Binder mutations against a GFA family protein

The target was a GFA family protein from Alphaproteobacteria.

Target sequence: MPTGHCLCGAVTFTVSGESLNVSLCHCPSCKRAAGAPMVAWAMFERGAVDFTGAPLAAYASSEGVRRGFCGRCGTAVSYEADFMAGLIDLTVASFDDPAALPPTMHIFTRHREPWMTGTDTLEAFEELPPQ

Starting binder sequence: GGERLSKEEFERKFREIRRLAERLQRKMRETGDYHFAHILKYAMFFLKHAKKYVDKYPRTGKDDPNNPAYRLMKEATNKESMELFIRVLERLVQ

Here is the predicted structure of the unmutated complex.
């Protein structure tokens, strides 16, 4: 069963089902909440996800809508809404093996940063650039 | 399980959710303010699956064990969930 954790390890989870989809989201709210130029989300049935550590802190962005994060280290972990109570999104980066959850689509590319196009053409270093 | 809606009441609320989601999308395009986008993502997921679920299964809310999206729709199409959804969308389009 896939597992995940926040940066500091206080929040942990296990997943017992397959994702419904995996997407790259470029919307401004996801970017701001995660501090990232895009966020990969894996969508699951809520009942397939077992949080097994410290409880998530939550930001209530609308009535019944929550962005879950680690209250110790700030890692963005989840999104869920009471009007879709059986559904949860988890950040792919929070999984122990994020490579096992490749996104299959982009959403909200209207808000993709223009410099994200062509990032494969940037000078690239396997580690830090040489001094 | 919450209270089930009649087919007629479901159809009315479904059309209202669709109308409000379209208004939210237009408002976001017009204002350039997309911080509600994840709610729209969930609205589109609902609109894709909810009517198919209700048309396939009776008002009793019976699960579809072979389709995980339809299992989700049992709870999402109850009265309380759809009323909350409409209330959330109404506030956002104002």
């Amino acid at each position: 069963m896939p597992t995940g954790h926040c940066l500091c390890g206080a929040v942990t989870f296990t997943v017992s089902g397959e994702s419904l989809n995996v997407s790259l989201c470029h919307c401004p709210s996801c970017k701001r909440a995660a501090g990232a130029p895009m966020v990969a989300w894996a969508m699951f049935e809520r009942g397939a996800v077992d949080f097994t550590g410290a409880p998530l802190a939550a930001y209530a962005s609308s009535e019944g809508v929550r962005r879950g994060f680690c209250g110790r280290c700030g890692t963005a972990v989840s999104y869920e809404a009471d009007f879709m109570a059986g559904l949860i999104d988890l950040t792919v980066a929070s999984f122990d093996d994020p490579a096992a959850l490749p996104p299959t689509m982009h959403i909200f590319t209207r808000h993709r940063e223009p410099w994200m196009t062509g990032t494969d053409t940037l000078e690239a270093f396997e580690e830090l650039p040489p001094q | 399980g919450g209270e089930r809606l009649s087919k007629e009441e479901f159809e009315r609320k479904f059309r209202e959710i669709r109308r409000l989601a379209e208004r939210l999308q237009r408002k976001m395009r017009e204002t350039g303010d997309y911080h509600f986008a994840h709610i729209l993502k969930y609205a589109m997921f609902f609109l894709k699956h909810a009517k198919k679920y209700v048309d396939k299964y009776p008002r009793t809310g019976k699960d579809d064990p072979n389709n995980p999206a339809y299992r989700l729709m049992k709870e999402a199409t109850n009265k309380e969930s759809m009323e909350l959804f409409i209330r959330v969308l109404e506030r956002l389009v104002q």

All structures and binding outcomes below were computed, and no experimental measurement stands behind them.

1. Binder Ala37, in helix 2, lay against target Cys27 and Phe108. Introduced into the starting design, the first baseline, Ala37 to Ile produced a large loss in predicted binding and was dropped. The mutant could not be placed reliably on the target, so its contacts were unknown. The site may have lacked room for a branched side chain.

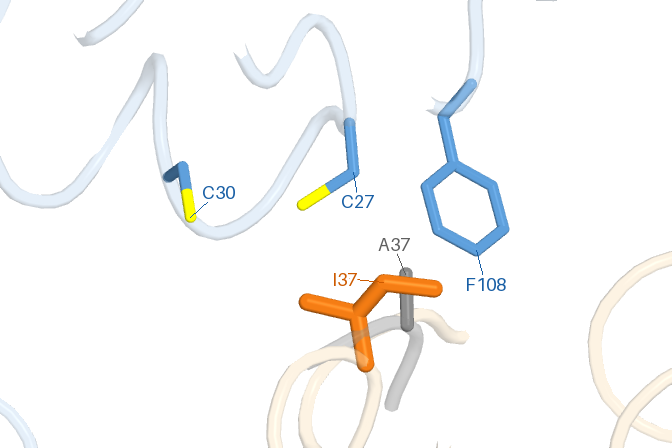
Ala37 to Ile near target Cys27, Cys30 and Phe108, with the old side chain gray, the new one orange and target residues blue. The close-ups each come from a single predicted structure, whose polar contacts are dashed; the text goes by what most predictions agree on, which may be fewer bonds.

2. Two mutations were made to the binder: Tyr34 to Thr and Arg71 to Gln. Loop residue Tyr34 had touched target Pro28, Phe108, Arg110 and His111, while Arg71 in helix 3 had formed a salt bridge with target Glu45. Predicted binding was about unchanged, and the baseline stood. Thr34 kept only target Pro28 and His111, and Gln71 had no consistent partner. Binder Met28 replaced Leu40 against target Phe108, but the contacts did not explain why the losses were tolerated.

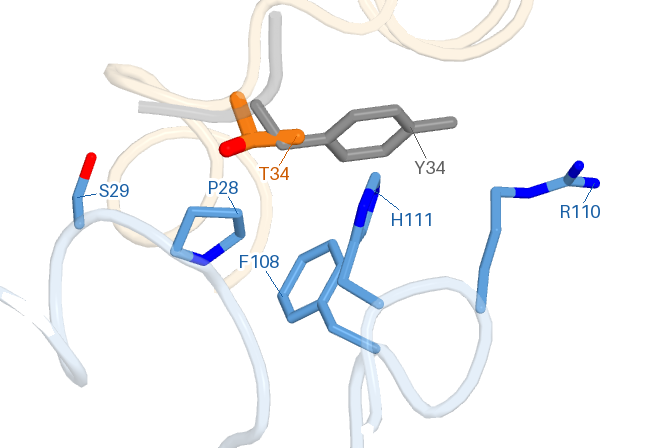
Tyr34 to Thr beside target Pro28, Phe108, Arg110 and His111.

3. This design combined His35 to Gln with Tyr42 to Gln. The backbone of loop residue His35 had hydrogen-bonded to target Ser29. Tyr42, in helix 2, had sat among target Met43, Tyr79, Ala81, Phe83, Met84, Leu87 and Asp89, hydrogen-bonding to Asp89 and the Tyr79 backbone. After these mutations, the binder was predicted to bind more loosely, and neither was kept. Gln35 preserved the backbone bond, whereas Gln42 touched only target Tyr79, suggesting a poorly filled pocket.

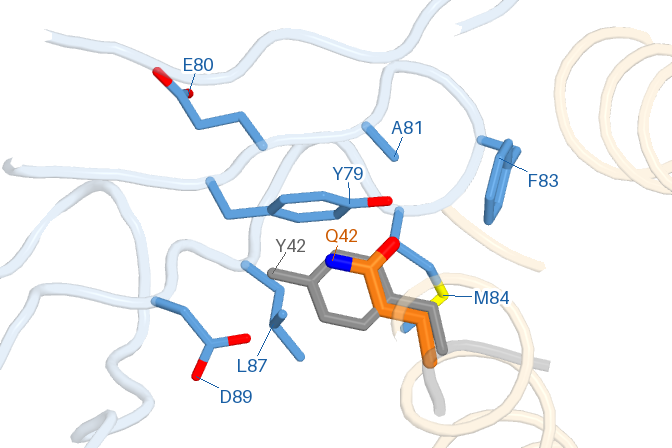
Tyr42 to Gln among target Tyr79, Phe83, Met84, Leu87 and Asp89.

4. Tyr42 to Gln was made alone, replacing the binder's ring in that same largely hydrophobic pocket. Against the baseline, it lost on predicted binding and was discarded. Gln42 touched only target Phe83 and Met84 and made neither hydrogen bond. This mutation was thus sufficient for a decline, probably because glutamine could not match both the broad ring and the reach of the tyrosine hydroxyl.

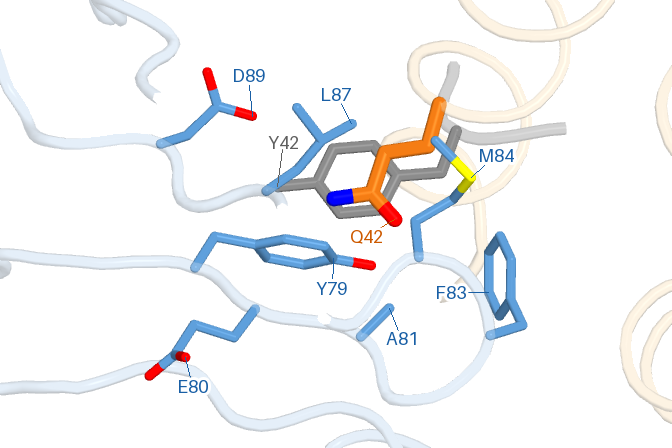
Tyr42 to Gln with target Tyr79, Ala81, Phe83, Met84 and Asp89.

5. Binder Val88, in helix 4, rested on target Glu63 and Phe83. Introduced into the baseline, Val88 to Phe produced a gain in predicted binding and was carried forward. Phe88 contacted target Phe83, and binder Phe45 gained target Leu20, although binder Met73 and Leu84 lost contacts. Favorable packing between the two aromatic rings was a plausible cause.

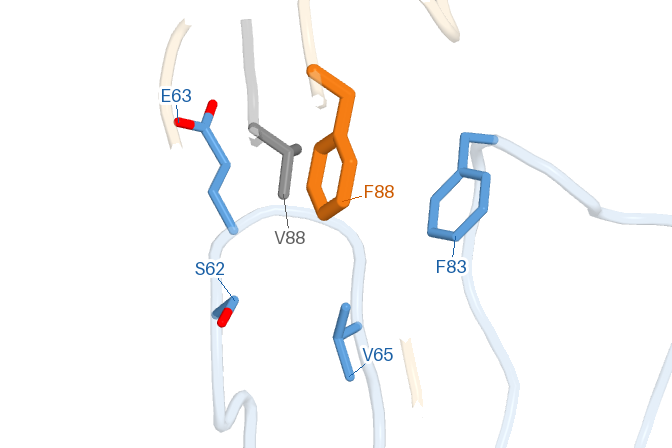
Val88 to Phe near target Ser62, Glu63, Val65 and Phe83.

6. The binder received Arg71 to Lys, at its salt bridge with target Glu45. The predicted outcome was a decline in binding, so arginine stayed. Lys71 kept the positive charge but scarcely reached Glu45. Its shorter reach might have mattered, yet design 2 had lost the same bridge without a net penalty, leaving that explanation incomplete.

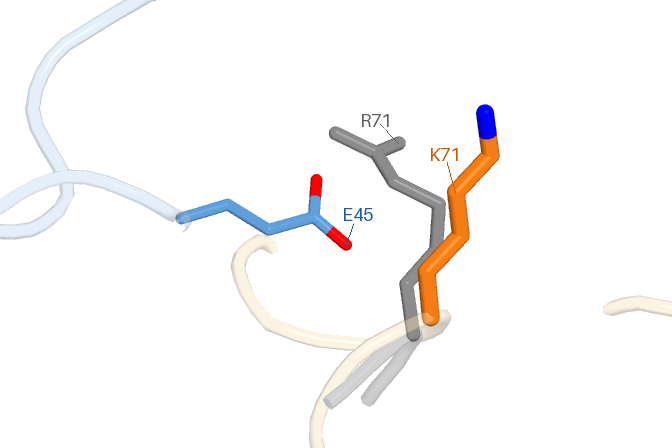
Arg71 to Lys opposite target Glu45.

7. Phe88 to Leu replaced the binder ring that lay against target Phe83. After this mutation, the binder was expected to bind more loosely, and Phe88 was retained. Leu88 still met Phe83, and binder Leu84 gained target Asp82 and Phe83. With both valine and leucine behind phenylalanine, the site appeared to prefer a large aromatic group over an aliphatic one.

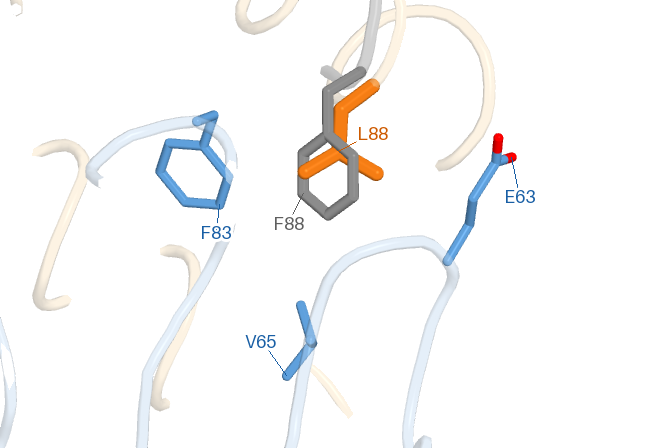
Phe88 to Leu beside target Glu63, Val65 and Phe83.

8. Ile39 to Glu altered a binder residue in helix 2 that touched target Val65 and Phe83. Against the baseline, it won on predicted binding and was adopted. Glu39 kept both contacts and added packing and a hydrogen bond with target Tyr79. Its methylene groups probably preserved some nonpolar contact while its carboxylate suited the polar groups nearby.

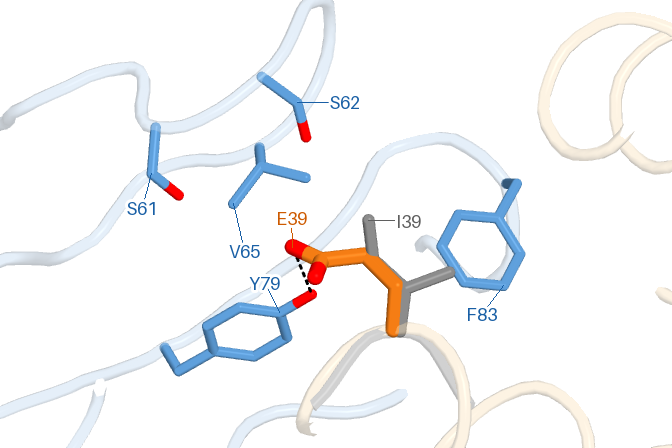
Ile39 to Glu among target Ser62, Val65, Tyr79 and Phe83.

9. Binder Tyr34 lay against target Pro28, Phe108, Arg110 and His111 and hydrogen-bonded to Arg110. Binder Lys41, in helix 2, formed a salt bridge with target Asp89 and touched Ile107. Introduced together, Tyr34 to Leu and Lys41 to Phe produced a large loss in predicted binding and were rejected. Leu34 kept only target Pro28 and His111, while Phe41 met target Met43 and Ile107. Similar losses at position 34 had been tolerated in design 2, which cast suspicion on the missing salt bridge, although neither mutation was isolated.

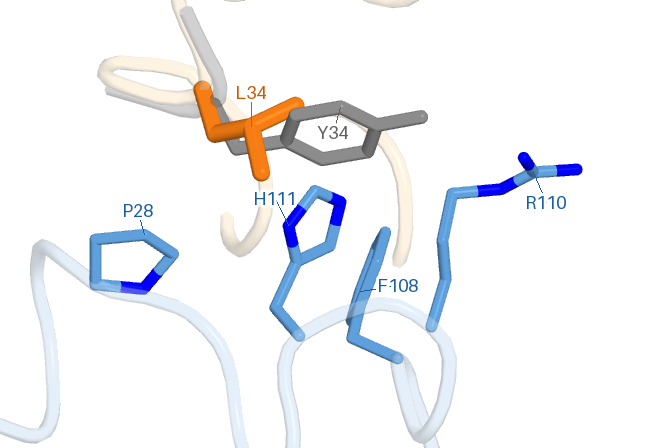
Tyr34 to Leu near target Pro28, Phe108, Arg110 and His111.

10. Glu39 to His was made in the binder, where glutamate had touched target Val65, Tyr79 and Phe83 and hydrogen-bonded to Tyr79. The outcome was a steep decline in predicted binding, and Glu39 remained. His39 still bonded to Tyr79 and added a bond to target Ser62, but binder His35 lost its backbone bond to target Ser29. Hydrogen bonding at position 39 was apparently not enough, and the charge or flexibility of glutamate may have mattered.

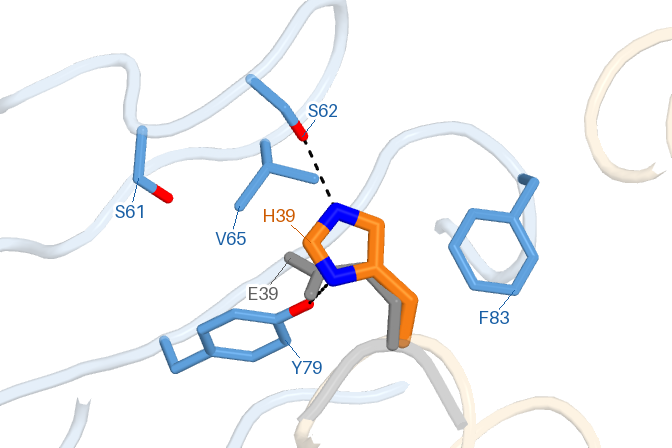
Glu39 to His among target Ser62, Val65, Tyr79 and Phe83.

11. Binder Arg91, in helix 4, formed a salt bridge with target Glu63. After Arg91 to Ile, the binder was predicted to bind much as before, and the baseline was kept. Ile91 only grazed Glu63. The bridge may have contributed little, as is common when water competes for charged groups.

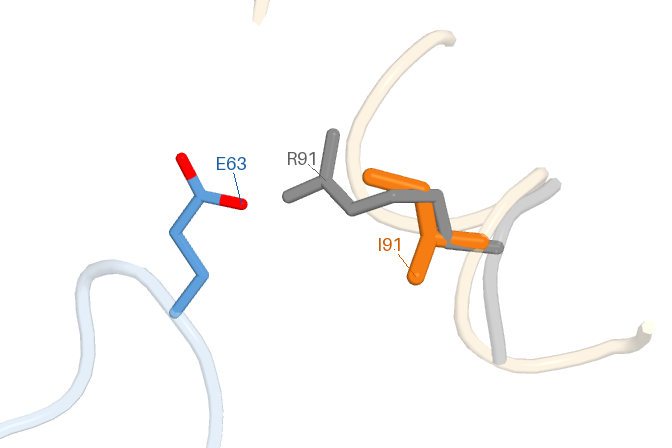
Arg91 to Ile opposite target Glu63.

12. Pro68 to Arg was paired with Phe85 to Leu. Binder Pro68, in helix 3, had touched target Leu20 and Glu45, and Phe85, in helix 4, had touched target Phe83 and Met84. Against the baseline, the pair roughly tied on predicted binding and was not adopted. Arg68 lay along target Glu18 and Leu20 and hydrogen-bonded to the Glu18 backbone, while Leu85 kept only Phe83. Gains and losses may have cancelled, or both may have been minor.

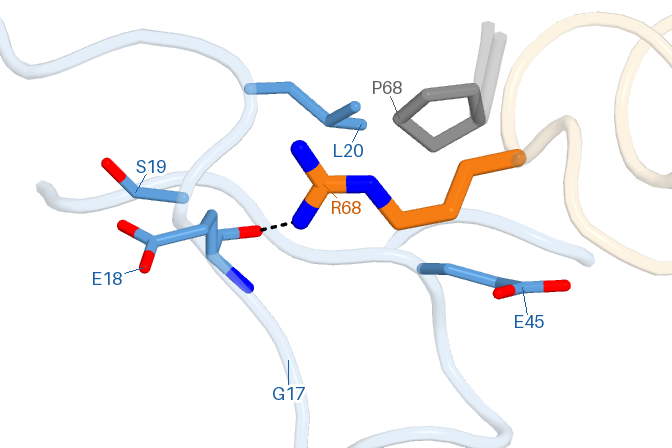
Pro68 to Arg near target Glu18, Leu20 and Glu45.

13. Binder Leu72, in helix 3, sat against target Glu45, Gly86 and Leu87. Introduced into the baseline, Leu72 to Glu produced a loss in computed binding and was dropped. Glu72 no longer reached target Leu87 and brought its negative charge close to target Glu45. Repulsion and reduced hydrophobic contact were the likely costs.

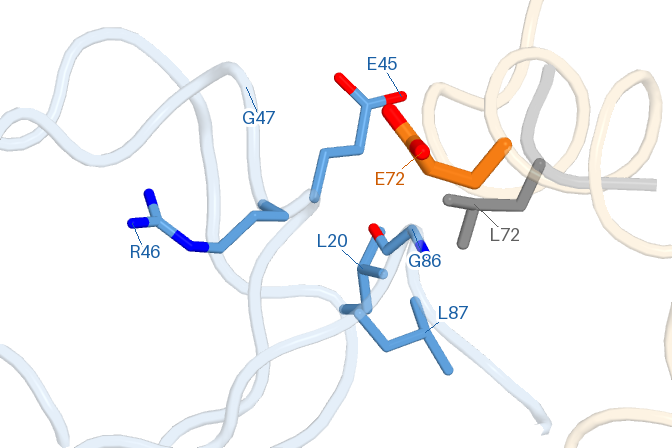
Leu72 to Glu beside target Glu45, Gly86 and Leu87.

14. Two mutations were made in binder helix 2: Ala37 to Leu and His38 to Ile. Ala37 had touched target Cys27 and Phe108, and His38 had met target Trp41, Tyr79 and Asp89, hydrogen-bonding to the last. Predicted binding declined, and the baseline stood. Leu37 added target His111, while Ile38 gained target Cys30 but lost Asp89. Binder Tyr34 also lost its hold on target Phe108 and Arg110. Crowding at position 37 would agree with design 1, although the two effects were not separated.

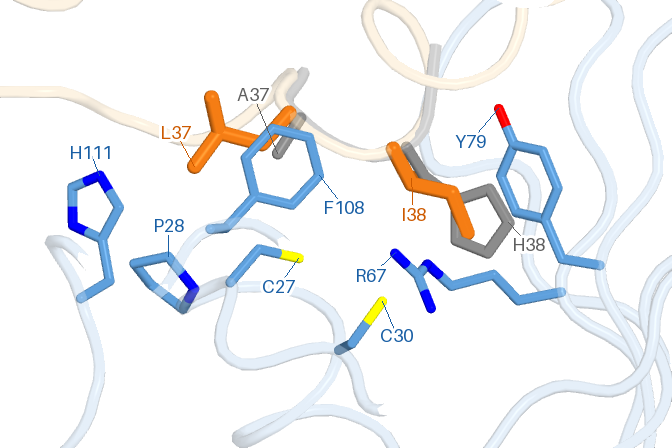
Ala37 to Leu and His38 to Ile with target Cys27, Cys30, Tyr79, Phe108 and His111.

15. Leu72 to Trp enlarged the binder side chain facing target Glu45, Gly86 and Leu87. After this mutation, the binder was expected to bind about as before, and leucine stayed in the baseline. Trp72 added target Leu20 and Met84, but binder Tyr42 lost its bond to the target Tyr79 backbone, and binder His38 and Pro68 lost some packing. These disturbances may have offset the extra surface.

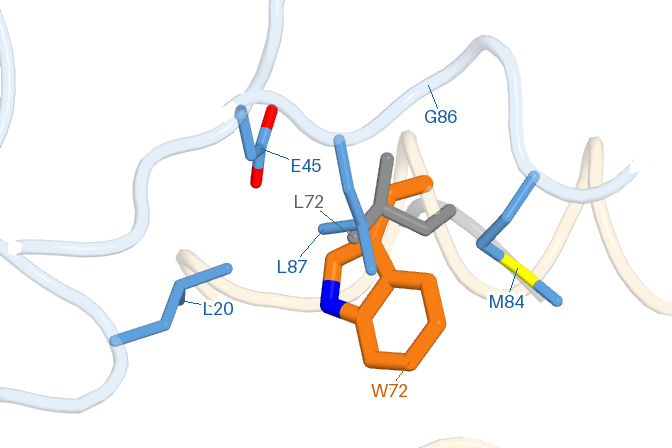
Leu72 to Trp among target Leu20, Glu45, Met84, Gly86 and Leu87.

16. Ala69 to Ile was combined with Phe85 to Met. Binder Ala69, in helix 3, had only brushed target Leu20, while Phe85 had rested on target Phe83 and Met84. Against the baseline, the pair won on predicted binding, and both were carried forward. Ile69 remained at the fringe of Leu20, Met85 kept the same partners, and binder Phe45 lost target Leu20. The contacts did not explain the gain or assign it to either mutation.

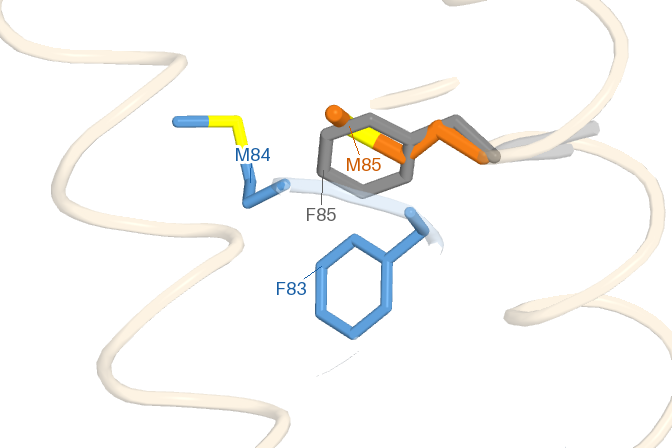
Phe85 to Met beside target Phe83 and Met84.

17. Binder His38 contacted target Trp41, Tyr79 and Asp89, with a hydrogen bond to Asp89, and binder Leu72 contacted target Glu45, Gly86 and Leu87. Introduced together, His38 to Met and Leu72 to Val produced a gain in predicted binding and entered the baseline. Met38 gave up the hydrogen bond but kept those neighbors and added target Cys30. Val72 retained leucine's partners, while binder Ile69 and Arg71 settled against target Leu20 and Glu45, respectively. Flexible methionine may have fitted its site better, or valine may have let helix 3 sit closer.

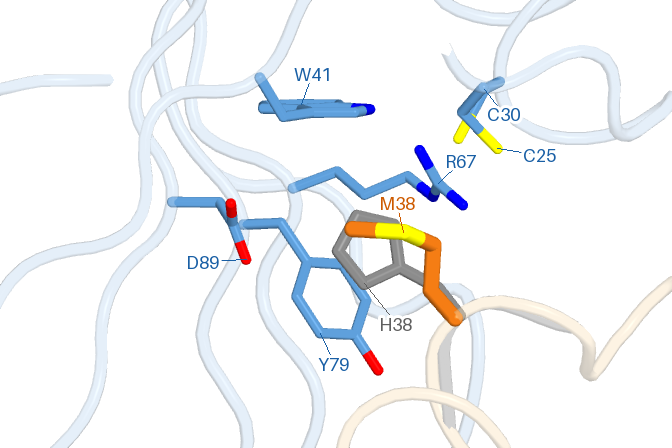
His38 to Met among target Cys30, Trp41, Tyr79 and Asp89.

18. His35 to Thr was made in the binder loop. Histidine had hydrogen-bonded to target Ser29 through both backbone and side chain, and also to the target Ser61 backbone. The outcome was essentially no change in predicted binding, and His35 was kept. Thr35 made only the backbone bond to Ser29, suggesting that the side-chain bonds added little.

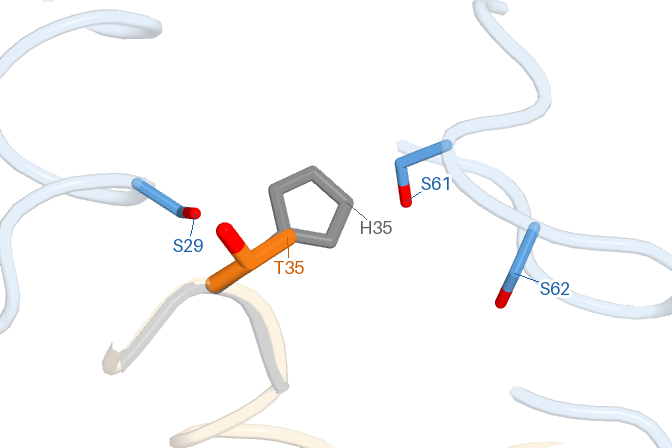
His35 to Thr near target Ser29, Ser61 and Ser62.

Design 17 was the best overall, with a confidently modelled interface and predicted binding far better than that of the start. It carried His38 to Met, Ile39 to Glu, Ala69 to Ile, Leu72 to Val, Phe85 to Met and Val88 to Phe.

Final binder sequence: GGERLSKEEFERKFREIRRLAERLQRKMRETGDYHFAMELKYAMFFLKHAKKYVDKYPRTGKDDPNNPIYRVMKEATNKESMELMIRFLERLVQ

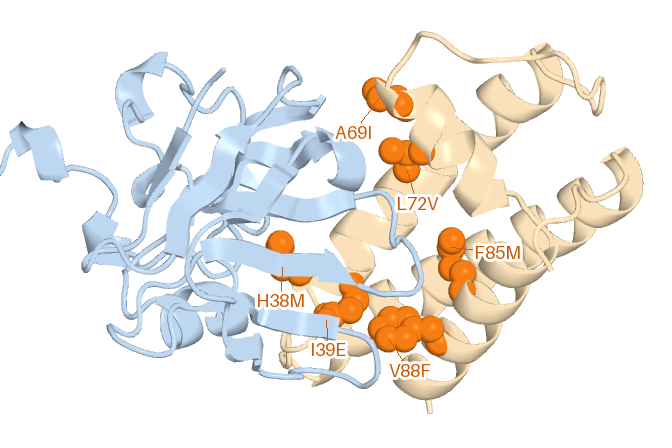
The final complex, with the target pale blue, the binder pale orange and side chains that differ from the start as orange spheres.

The predictions favored an interface centered on binder helix 2. Its preferred side chains were tyrosine at 42, filling the hydrophobic pocket and bonding to target Tyr79 and Asp89, glutamate at 39 beside target Tyr79, and a small alanine at 37 against target Cys27 and Phe108. In binder helix 4, they favored an aromatic ring at 88 against target Phe83. Support for binder Lys41 opposite target Asp89, for methionines at 38 and 85, and for isoleucine at 69 came only from paired mutations. Binder position 72 accepted hydrophobic residues from valine to tryptophan, while positions 35 and 91 tolerated the loss of side-chain interactions.

The predictions disfavored bulk at binder position 37, histidine at 39, glutamine at 42, smaller aliphatic residues at 88 and a negative charge at 72 next to target Glu45. Lysine also fared worse than arginine at binder position 71, despite carrying the same charge.